A tyrosine on one helix of the target, a cyclic-phosphate processing Receiver domain-containing protein, lies against successive turns of a 90-residue minibinder. Every structure described here is modelled, and each effect on binding comes from a computed assessment of the interface rather than an experiment.

Target sequence: MKVFVDDLRKCPERYELFRSAEDFLDWRKKNNDVEIDILALDHDLGENCLNGYELVQELVKSTRMDNIKTIIFHTDNLIGMKNMYYYLSNAQKHGIISKNIVINPNKYNCLDGKFTHSLYRIIK

Starting binder: SDEEEIEKNFLKMAVKMFKSRVKFLYNAVEKSKLSEKDKAEYKKELEDLIAEMDKIIADENATIEQIKALMEKGINIFDRILAKVKKANQ

A model of the two together, with the target as the first chain:
């Protein structure tokens, strides 16, 4: 199963779409034994909603993680992505979740100045 | 330390993401209304940047400072060339 959590973007083919972190978490708690091959996460999931950082925190705390193979980030918010990556990476290092979970970079490509501005913020 | 290792791994992941955007810009230069002289010049700059990115990703001894310095250099190159492409295509 491939999961896409994004409030706005078009869902890729053969992905199951969740438009909020809350909807995905509610589903996952009831379907904890379903194997997830790819979990594709955005950070910015709308106003007054859980963001991707809060989502990964809740996933680690309250759901099964050993049946997730790959987590990818498709956000242009690199600060948010850094927070998500650091949380998951520290959880792996402390044995809270499996070190076998692969965390891959965002594959989404867009030519604008927002990406390099976000890069500048993470190196400063 | 564990924090430094996580930061270095994150920065290399960011370089990999940036390299994908640089490759996309390379194709945009090729397809642009830029002069053939400007296309050749900008493609060479982007090829050289990609080679530096590949080298630093593969370098287990690269420091956080070195990775950040390459990213800053790459940002300046990328933003300048993107602005040229956008202006040419107006």
């Amino acid at each position: 199963m491939k999961v896409f959590v994004d409030d706005l973007r078009k869902c890729p083919e053969r992905y199951e779409l969740f438009r909020s972190a809350e909807d995905f978490l509610d589903w996952r708690k009831k379907n904890n034994d379903v194997e997830i091959d790819i979990l594709a996460l955005d950070h910015d999931l709308g106003e007054n909603c859980l963001n991707g950082y809060e989502l990964v925190q809740e996933l680690v705390k309250s759901t099964r993680m050993d049946n997730i193979k790959t987590i990818i980030f498709h956000t242009d918010n690199l600060i948010g992505m850094k927070n998500m990556y650091y949380y998951l990476s520290n959880a792996q290092k402390h044995g809270i979740i499996s070190k076998n979970i692969v965390i891959n970079p965002n594959k989404y490509n867009c030519l604008d100045g927002k990406f390099t501005h976000s890069l500048y913020r993470i190196i400063k | 330390s564990d924090e430094e290792e996580i930061e270095k791994n994150f920065l290399k992941m960011a370089v990999k993401m940036f390299k994908s955007r640089v490759k996309f810009l390379y194709n945009a230069v090729e397809k642009s209304k830029l002069s053939e002289k400007d296309k050749a010049e900008y493609k060479k700059e982007l090829e050289d940047l990609i080679a530096e990115m590949d080298k630093i990703i593969a370098d287990e001894n690269a420091t956080i400072e070195q990775i950040k310095a390459l990213m800053e250099k790459g940002i300046n190159i990328f933003d300048r060339i993107l602005a040229k492409v956008k202006k040419a295509n107006q």

That tyrosine is Tyr85. The binder's first helix runs across it and on past the target's Met81, Pro105 and Phe115, while the third helix covers the target's Leu111, Thr116, Leu119 and Ile123. All edits are to the binder, and each variant is made from, and compared with, the best design so far.

Changing isoleucine 6 to methionine and lysine 16 to isoleucine, both in the first helix, is computed to be favorable. Met6 keeps the target's Tyr85 and Tyr86 and also reaches Ser89 and Asn90. Ile16 rests on the target's Pro105, where lysine had no lasting contact. Either addition could supply useful packing, and both edits carry forward.

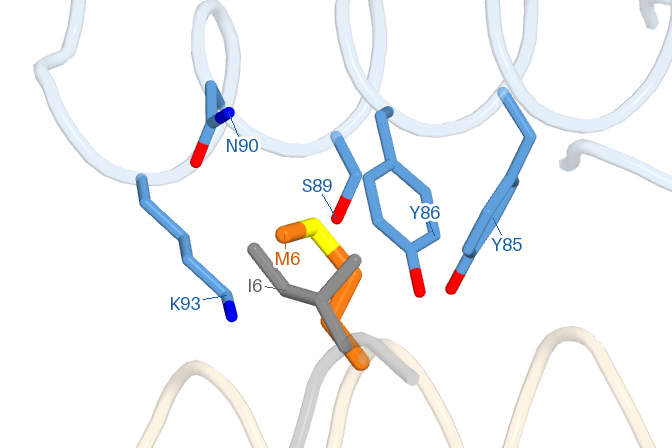
Isoleucine 6 (gray) to methionine (orange), with target residues including Tyr85, Tyr86, Ser89 and Asn90 in blue. Dashes in these pictures mark polar contacts in a single prediction; the text counts only contacts that most of the models share.

For isoleucine 75 to histidine with phenylalanine 78 to tryptophan, the predicted effect is strongly negative. The original third-helix pair covers the target's Leu111, Thr116, Leu119 and Tyr120. The variant cannot be placed reliably, so buried polarity and crowding are only possible explanations.

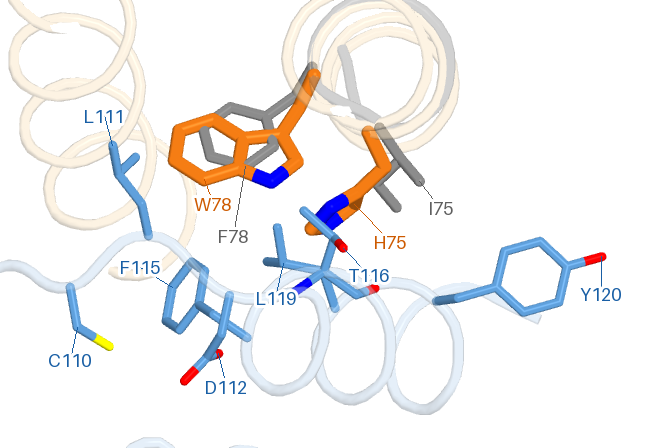
Isoleucine 75 to histidine and phenylalanine 78 to tryptophan, overlaid on the earlier pose near target Leu111, Thr116 and Leu119.

Leucine 25 to phenylalanine with aspartate 79 to glutamate is computed to be about neutral. Phe25 only grazes the target's Leu111, and Glu79 loses aspartate's hydrogen bond to the target's Thr116. Those contacts may matter little, but the edits are not kept.

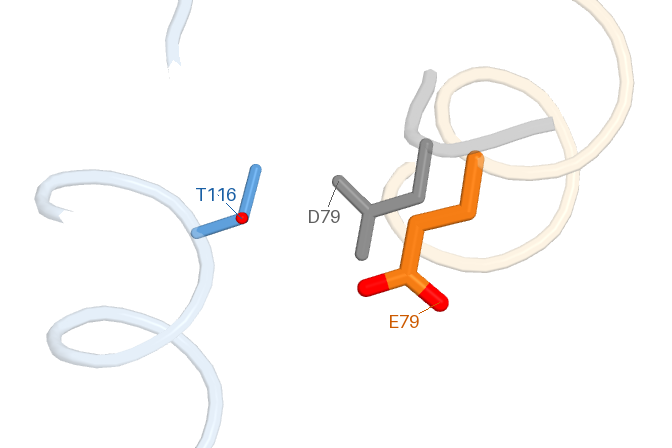
Aspartate 79 to glutamate, beside target Thr116.

Phenylalanine 18 to methionine plus lysine 68 to arginine is computed to be highly unfavorable. The ring spans the target's Phe115, Thr116 and Leu119, whereas methionine meets only Leu119. Arg68 adds a hydrogen bond to the backbone of the target's Ile123, apparently too little to compensate.

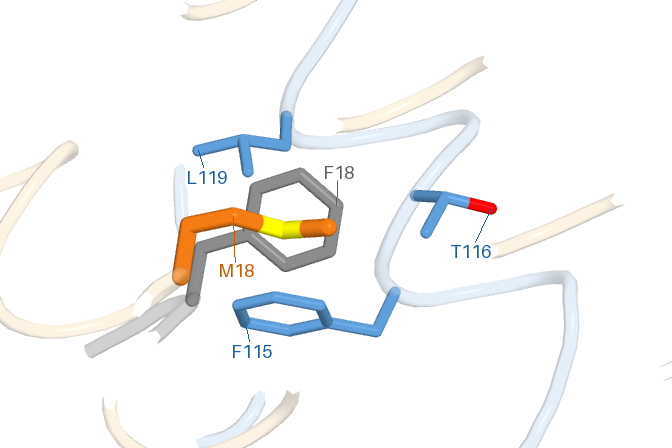
Phenylalanine 18 to methionine, with target Phe115, Thr116 and Leu119.

With isoleucine 57 to leucine and methionine 71 to leucine, the predicted effect is positive. Position 57, in the second helix, makes no lasting target contact either way. Position 71 keeps the target's Ile123 and trades Ile122 for Leu119. Branched leucine may fit these aliphatic neighbors better, though an internal effect of Leu57 is also possible. Both edits carry forward.

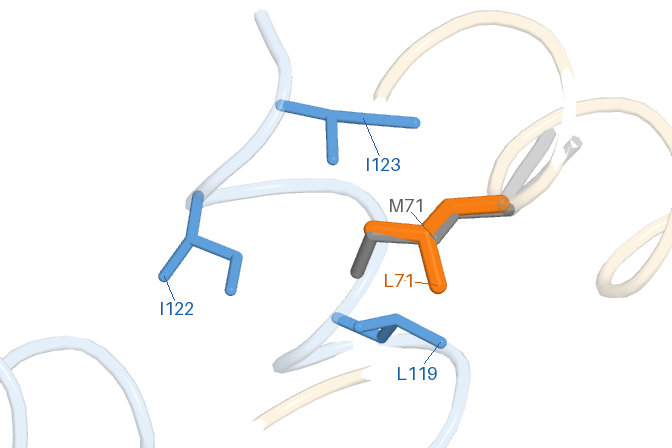
Methionine 71 to leucine, among target Leu119, Ile122 and Ile123.

Changing isoleucine 16 to arginine and phenylalanine 18 to leucine is computed to be unfavorable. Arg16 scarcely meets the target's Pro105, and Leu18 holds the target's Phe115 and Leu119 but not Thr116. Both edits thin the packing, and binder Asp2 also loses its salt bridge to the target's Lys93.

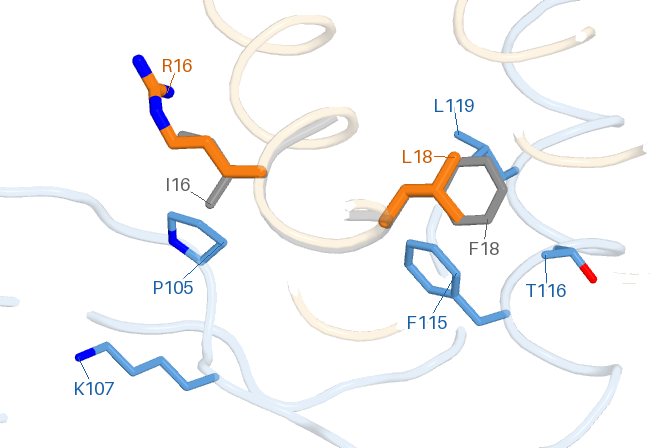
Phenylalanine 18 to leucine and isoleucine 16 to arginine, near target Pro105, Phe115, Thr116 and Leu119.

Alanine 14 to leucine with phenylalanine 24 to tyrosine has a negative predicted effect. Alanine only skims the target, while leucine presses against its Leu78 and Leu119. Tyr24 retains the target's Leu111 but gives up Asn109 and Cys110. Nearby binder residues lose contacts too, so bulk at position 14 may displace the helix.

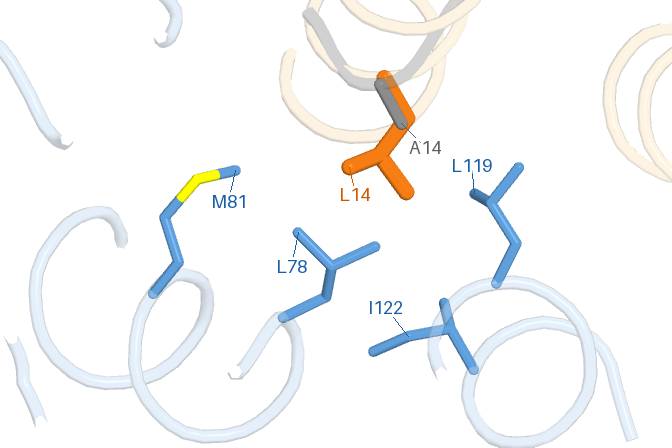
Alanine 14 to leucine, facing target Leu78, Met81, Leu119 and Ile122.

Together, glutamate 7 to lysine and leucine 71 to tyrosine are computed to be strongly unfavorable. No dependable arrangement of the complex emerges. Glu7 only brushes the target's Tyr86, while Leu71 sits against its Leu119 and Ile123, where a large, polar-tipped ring might not fit. The charge reversal could also contribute.

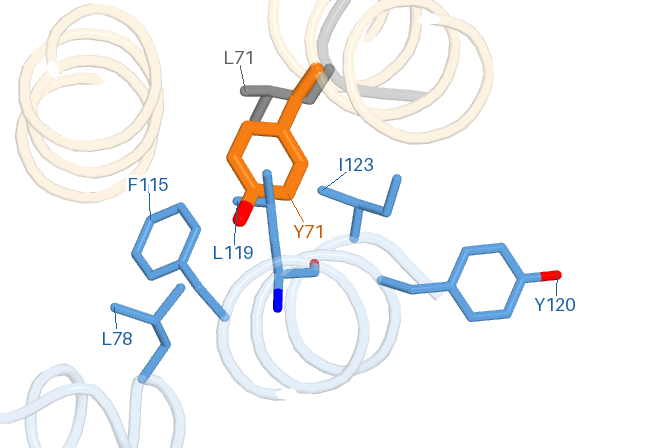
Leucine 71 to tyrosine, overlaid on the earlier pose near target Leu119, Tyr120 and Ile123.

Phenylalanine 24 to tyrosine, now with tyrosine 26 to arginine, leaves predicted binding about unchanged and is not kept. Tyr24 contacts the target's Asn109 and Leu111, losing Cys110, and position 26 stays off the interface. This tolerance suggests that Leu14 was the costlier edit in the earlier pairing.

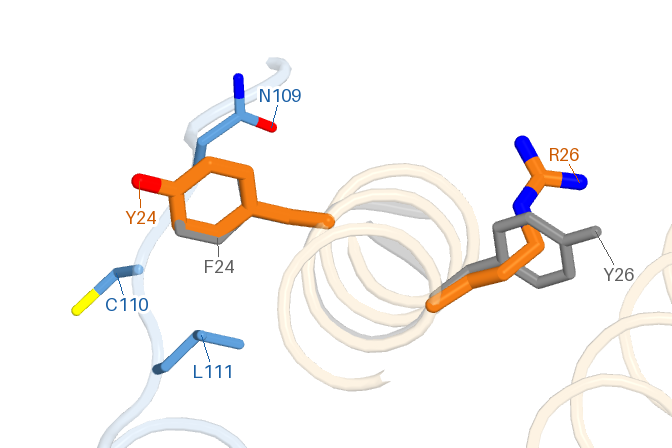
Phenylalanine 24 to tyrosine and tyrosine 26 to arginine, with target Asn109, Cys110 and Leu111.

The predicted effect of methionine 17 to phenylalanine with phenylalanine 24 to lysine is strongly negative. Position 17 exchanges the target's Leu78 for Phe73. Lys24 hydrogen-bonds to the backbone of the target's Asn109 but leaves Leu111, as does binder Leu25. Uncovering that leucine could be costly, as could stiffening the side chain at 17.

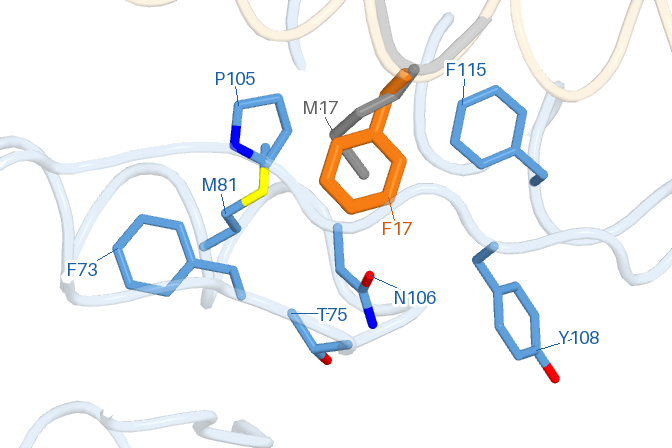
Methionine 17 to phenylalanine, among target Phe73, Met81, Pro105 and Phe115.

Methionine 6 to leucine with alanine 14 to tryptophan is computed to be very unfavorable. Leu6 loses the target's Tyr85, Tyr86 and Ser89, keeping only Asn90. Trp14 reaches the target's Leu78, Phe115, Leu119 and Ile122, but binder Asn9, Phe10 and Ile16 each lose a partner, as though the large ring props the helix away.

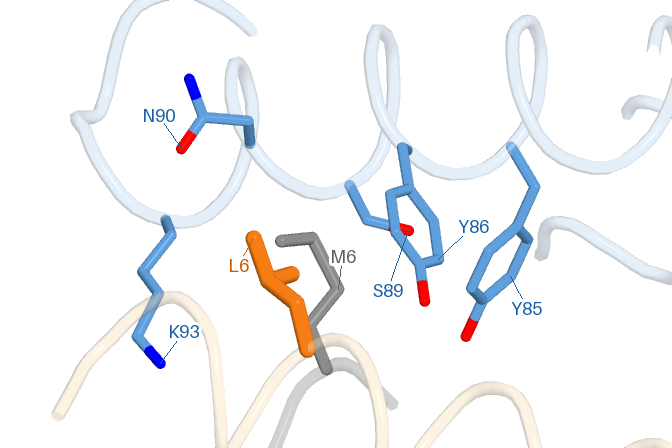
Methionine 6 to leucine, near target Tyr85, Tyr86, Ser89 and Asn90.

For methionine 6 to isoleucine and arginine 21 to proline, the predicted effect is negative. Ile6 touches the same target residues as methionine here. Pro21 still meets the target's Tyr108 and Phe115 but cannot form arginine's salt bridge with Asp76. That loss and proline's tendency to disrupt helices make it the likelier cause.

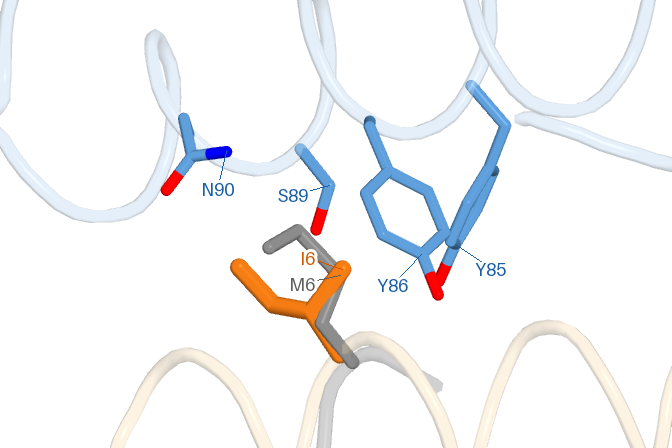
Methionine 6 to isoleucine, beside target Tyr85, Tyr86, Ser89 and Asn90.

Changing aspartate 2 to glutamine and phenylalanine 18 to serine is computed to be highly unfavorable. Neutral Gln2 stays against the target's Lys93 without a salt bridge. Small, polar Ser18 loses all of the ring's contacts, and binder Arg21 loses its bridge to the target's Asp76. An unfilled hydrophobic patch is a plausible reason.

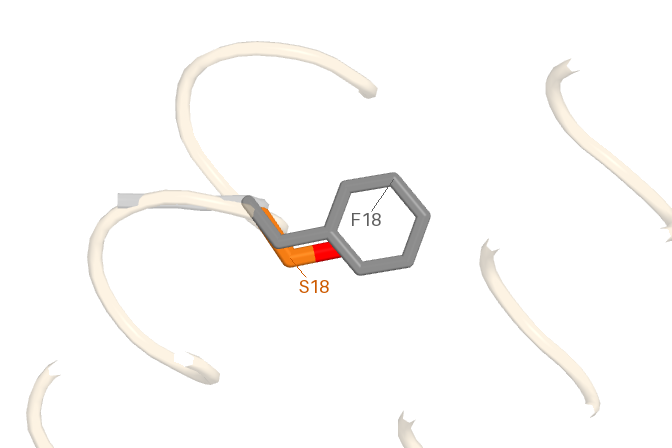
Phenylalanine 18 to serine, with the earlier binder overlaid on the new pose.

Methionine 17 to valine plus lysine 68 to leucine has a negative predicted effect. The shorter valine keeps the target's Pro105 and Phe115 but no longer reaches Leu78, Met81 or Asn106. Leu68 meets the target's Ile123 as lysine did, which points toward lost reach at position 17.

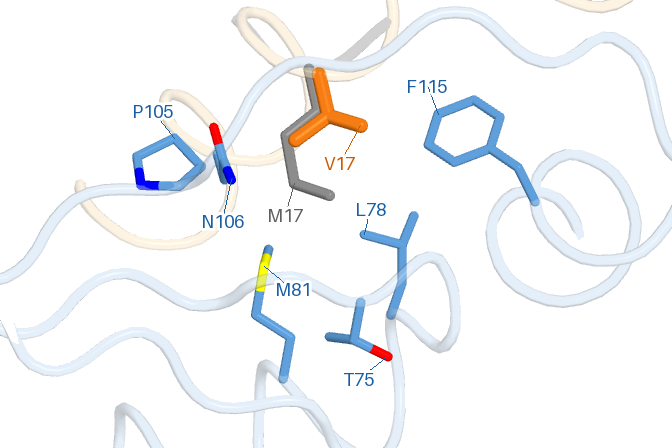
Methionine 17 to valine, with target Leu78, Met81, Pro105, Asn106 and Phe115.

Leucine 25 to lysine with leucine 82 to proline is computed to be unfavorable. The leucines approach the target's Leu111 from the first and third helices, and neither replacement stays in contact. Binder Phe78 loses it too, suggesting that the nonpolar cover on this loop has loosened.

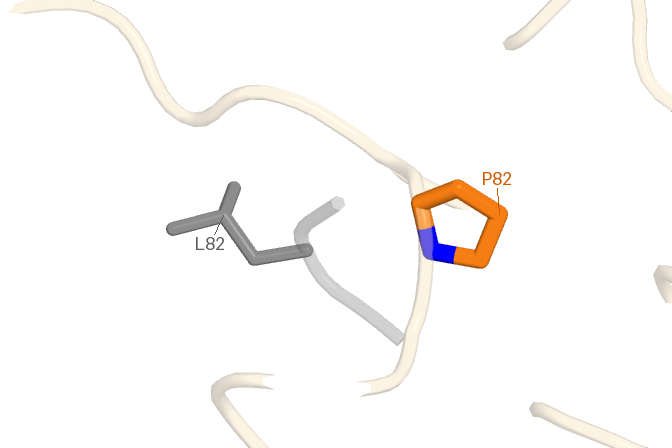
Leucine 82 to proline, with the earlier binder overlaid on the new pose.

When methionine 6 to isoleucine accompanies phenylalanine 10 to alanine, the predicted effect is strongly negative. The binder's placement becomes uncertain. Phe10 normally lies among the target's Met81, Lys82, Tyr85, Tyr86 and Ile122, a space alanine cannot fill. Since other designs dock with Ile6, the missing ring is the likelier cause.

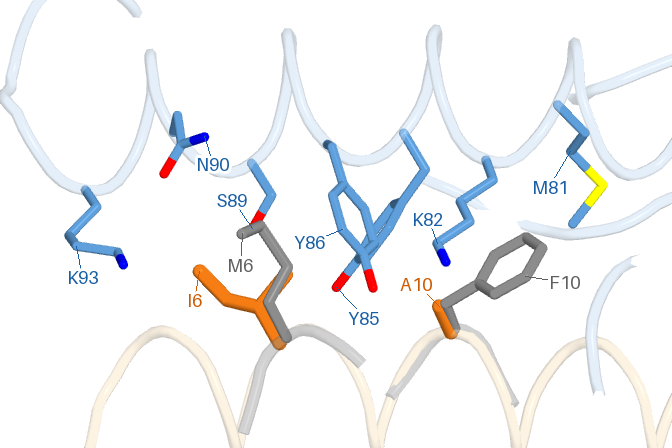
Phenylalanine 10 to alanine and methionine 6 to isoleucine, overlaid on the earlier pose near target Met81, Tyr85 and Tyr86.

Aspartate 2 to alanine with methionine 13 to leucine is computed to make little difference, and neither is kept. Leu13 preserves the packing against the target's Met81, Tyr85 and Pro105. Ala2 gives up the salt bridge to the target's Lys93, so that pairing at the helix tip looks dispensable.

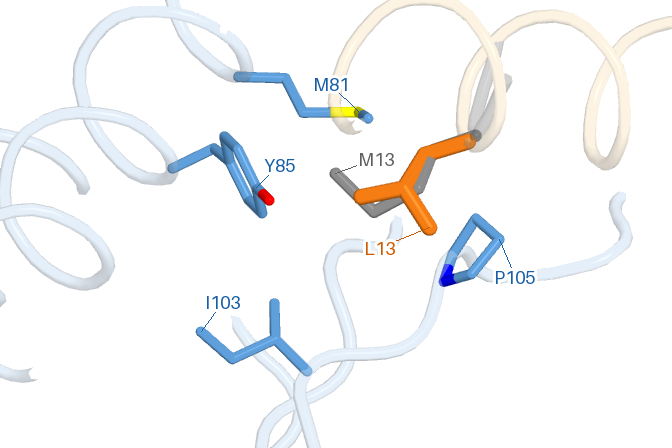
Methionine 13 to leucine, beside target Met81, Tyr85, Ile103 and Pro105.

The pairing of methionine 13 to tyrosine and phenylalanine 24 to tyrosine is computed to be strongly unfavorable. Tyr13 loses the target's Met81 while hydrogen-bonding to the backbone of Ile103. Tyr24 makes the same contacts as in its neutral variant, so the ring at 13 probably suits this nonpolar site poorly.

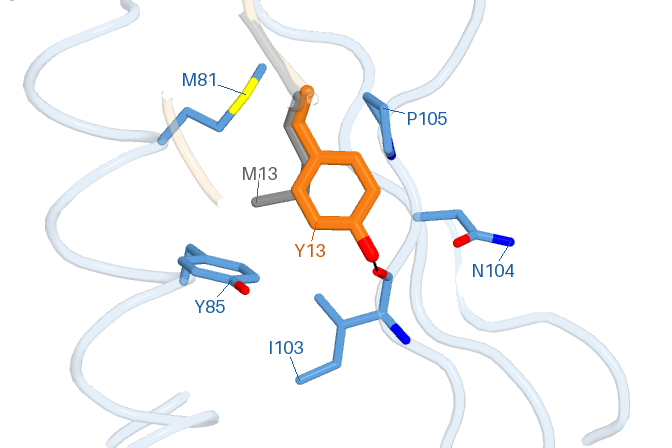
Methionine 13 to tyrosine, near target Met81, Tyr85, Ile103 and Pro105.

For methionine 6 to glutamine with phenylalanine 10 to histidine, the predicted effect is large and negative. The binder docks differently, with both residues against the target's Lys61 and Gln6 also against its Ser62. Polar side chains seem unable to hold the patch around the target's Tyr85 and Tyr86.

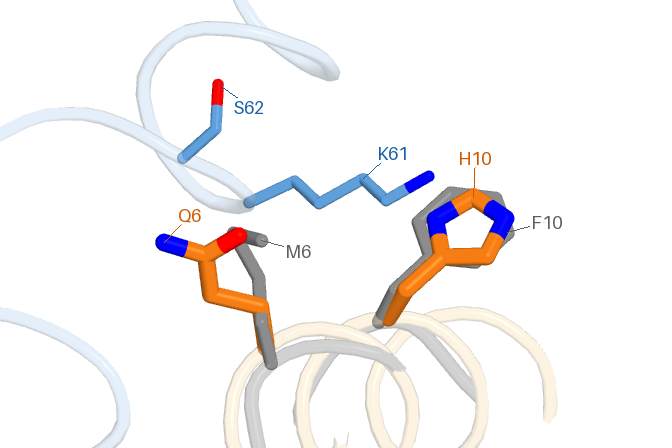
Phenylalanine 10 to histidine and methionine 6 to glutamine near target Lys61 and Ser62, with the earlier binder overlaid on the new pose.

The best design overall carries isoleucine 6 to methionine, lysine 16 to isoleucine, isoleucine 57 to leucine and methionine 71 to leucine. Their combined predicted effect is strongly positive relative to the start, and the interface is modelled with confidence.

Final binder: SDEEEMEKNFLKMAVIMFKSRVKFLYNAVEKSKLSEKDKAEYKKELEDLIAEMDKILADENATIEQIKALLEKGINIFDRILAKVKKANQ

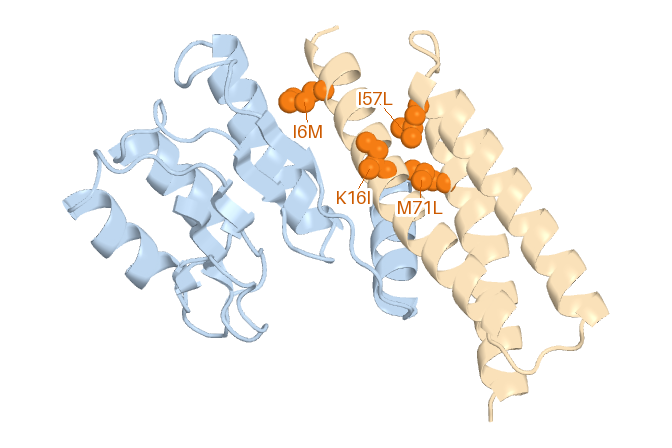
The final complex, with the target pale blue, the binder pale orange and side chains that differ from the start as orange spheres.

Against this target, the predictions favor a closely fitted hydrophobic stripe along the binder's first helix. It centers on Phe10 beside the target's Tyr85 and Tyr86, and Phe18 against the target's Phe115 and Leu119. Around those rings, they favor long, flexible methionine at binder positions 6 and 17, methionine or leucine at 13, small alanine at 14 and isoleucine at 16, with Arg21 facing the target's Asp76.

On the third helix, they favor aliphatic Leu71 and Ile75 over the target's Leu119. Binder Phe78 and Leu82 help cover the target's Leu111, along with a nonpolar residue at 25 and phenylalanine or tyrosine at 24.

Because the edits come in pairs, these preferences are inferences. Still, the predictions argue against replacing the binder's rings at 10 and 18 with smaller or polar side chains, adding bulk at 13, 14 or 71, putting proline in the contact helices, or trading nonpolar packing for a new hydrogen bond.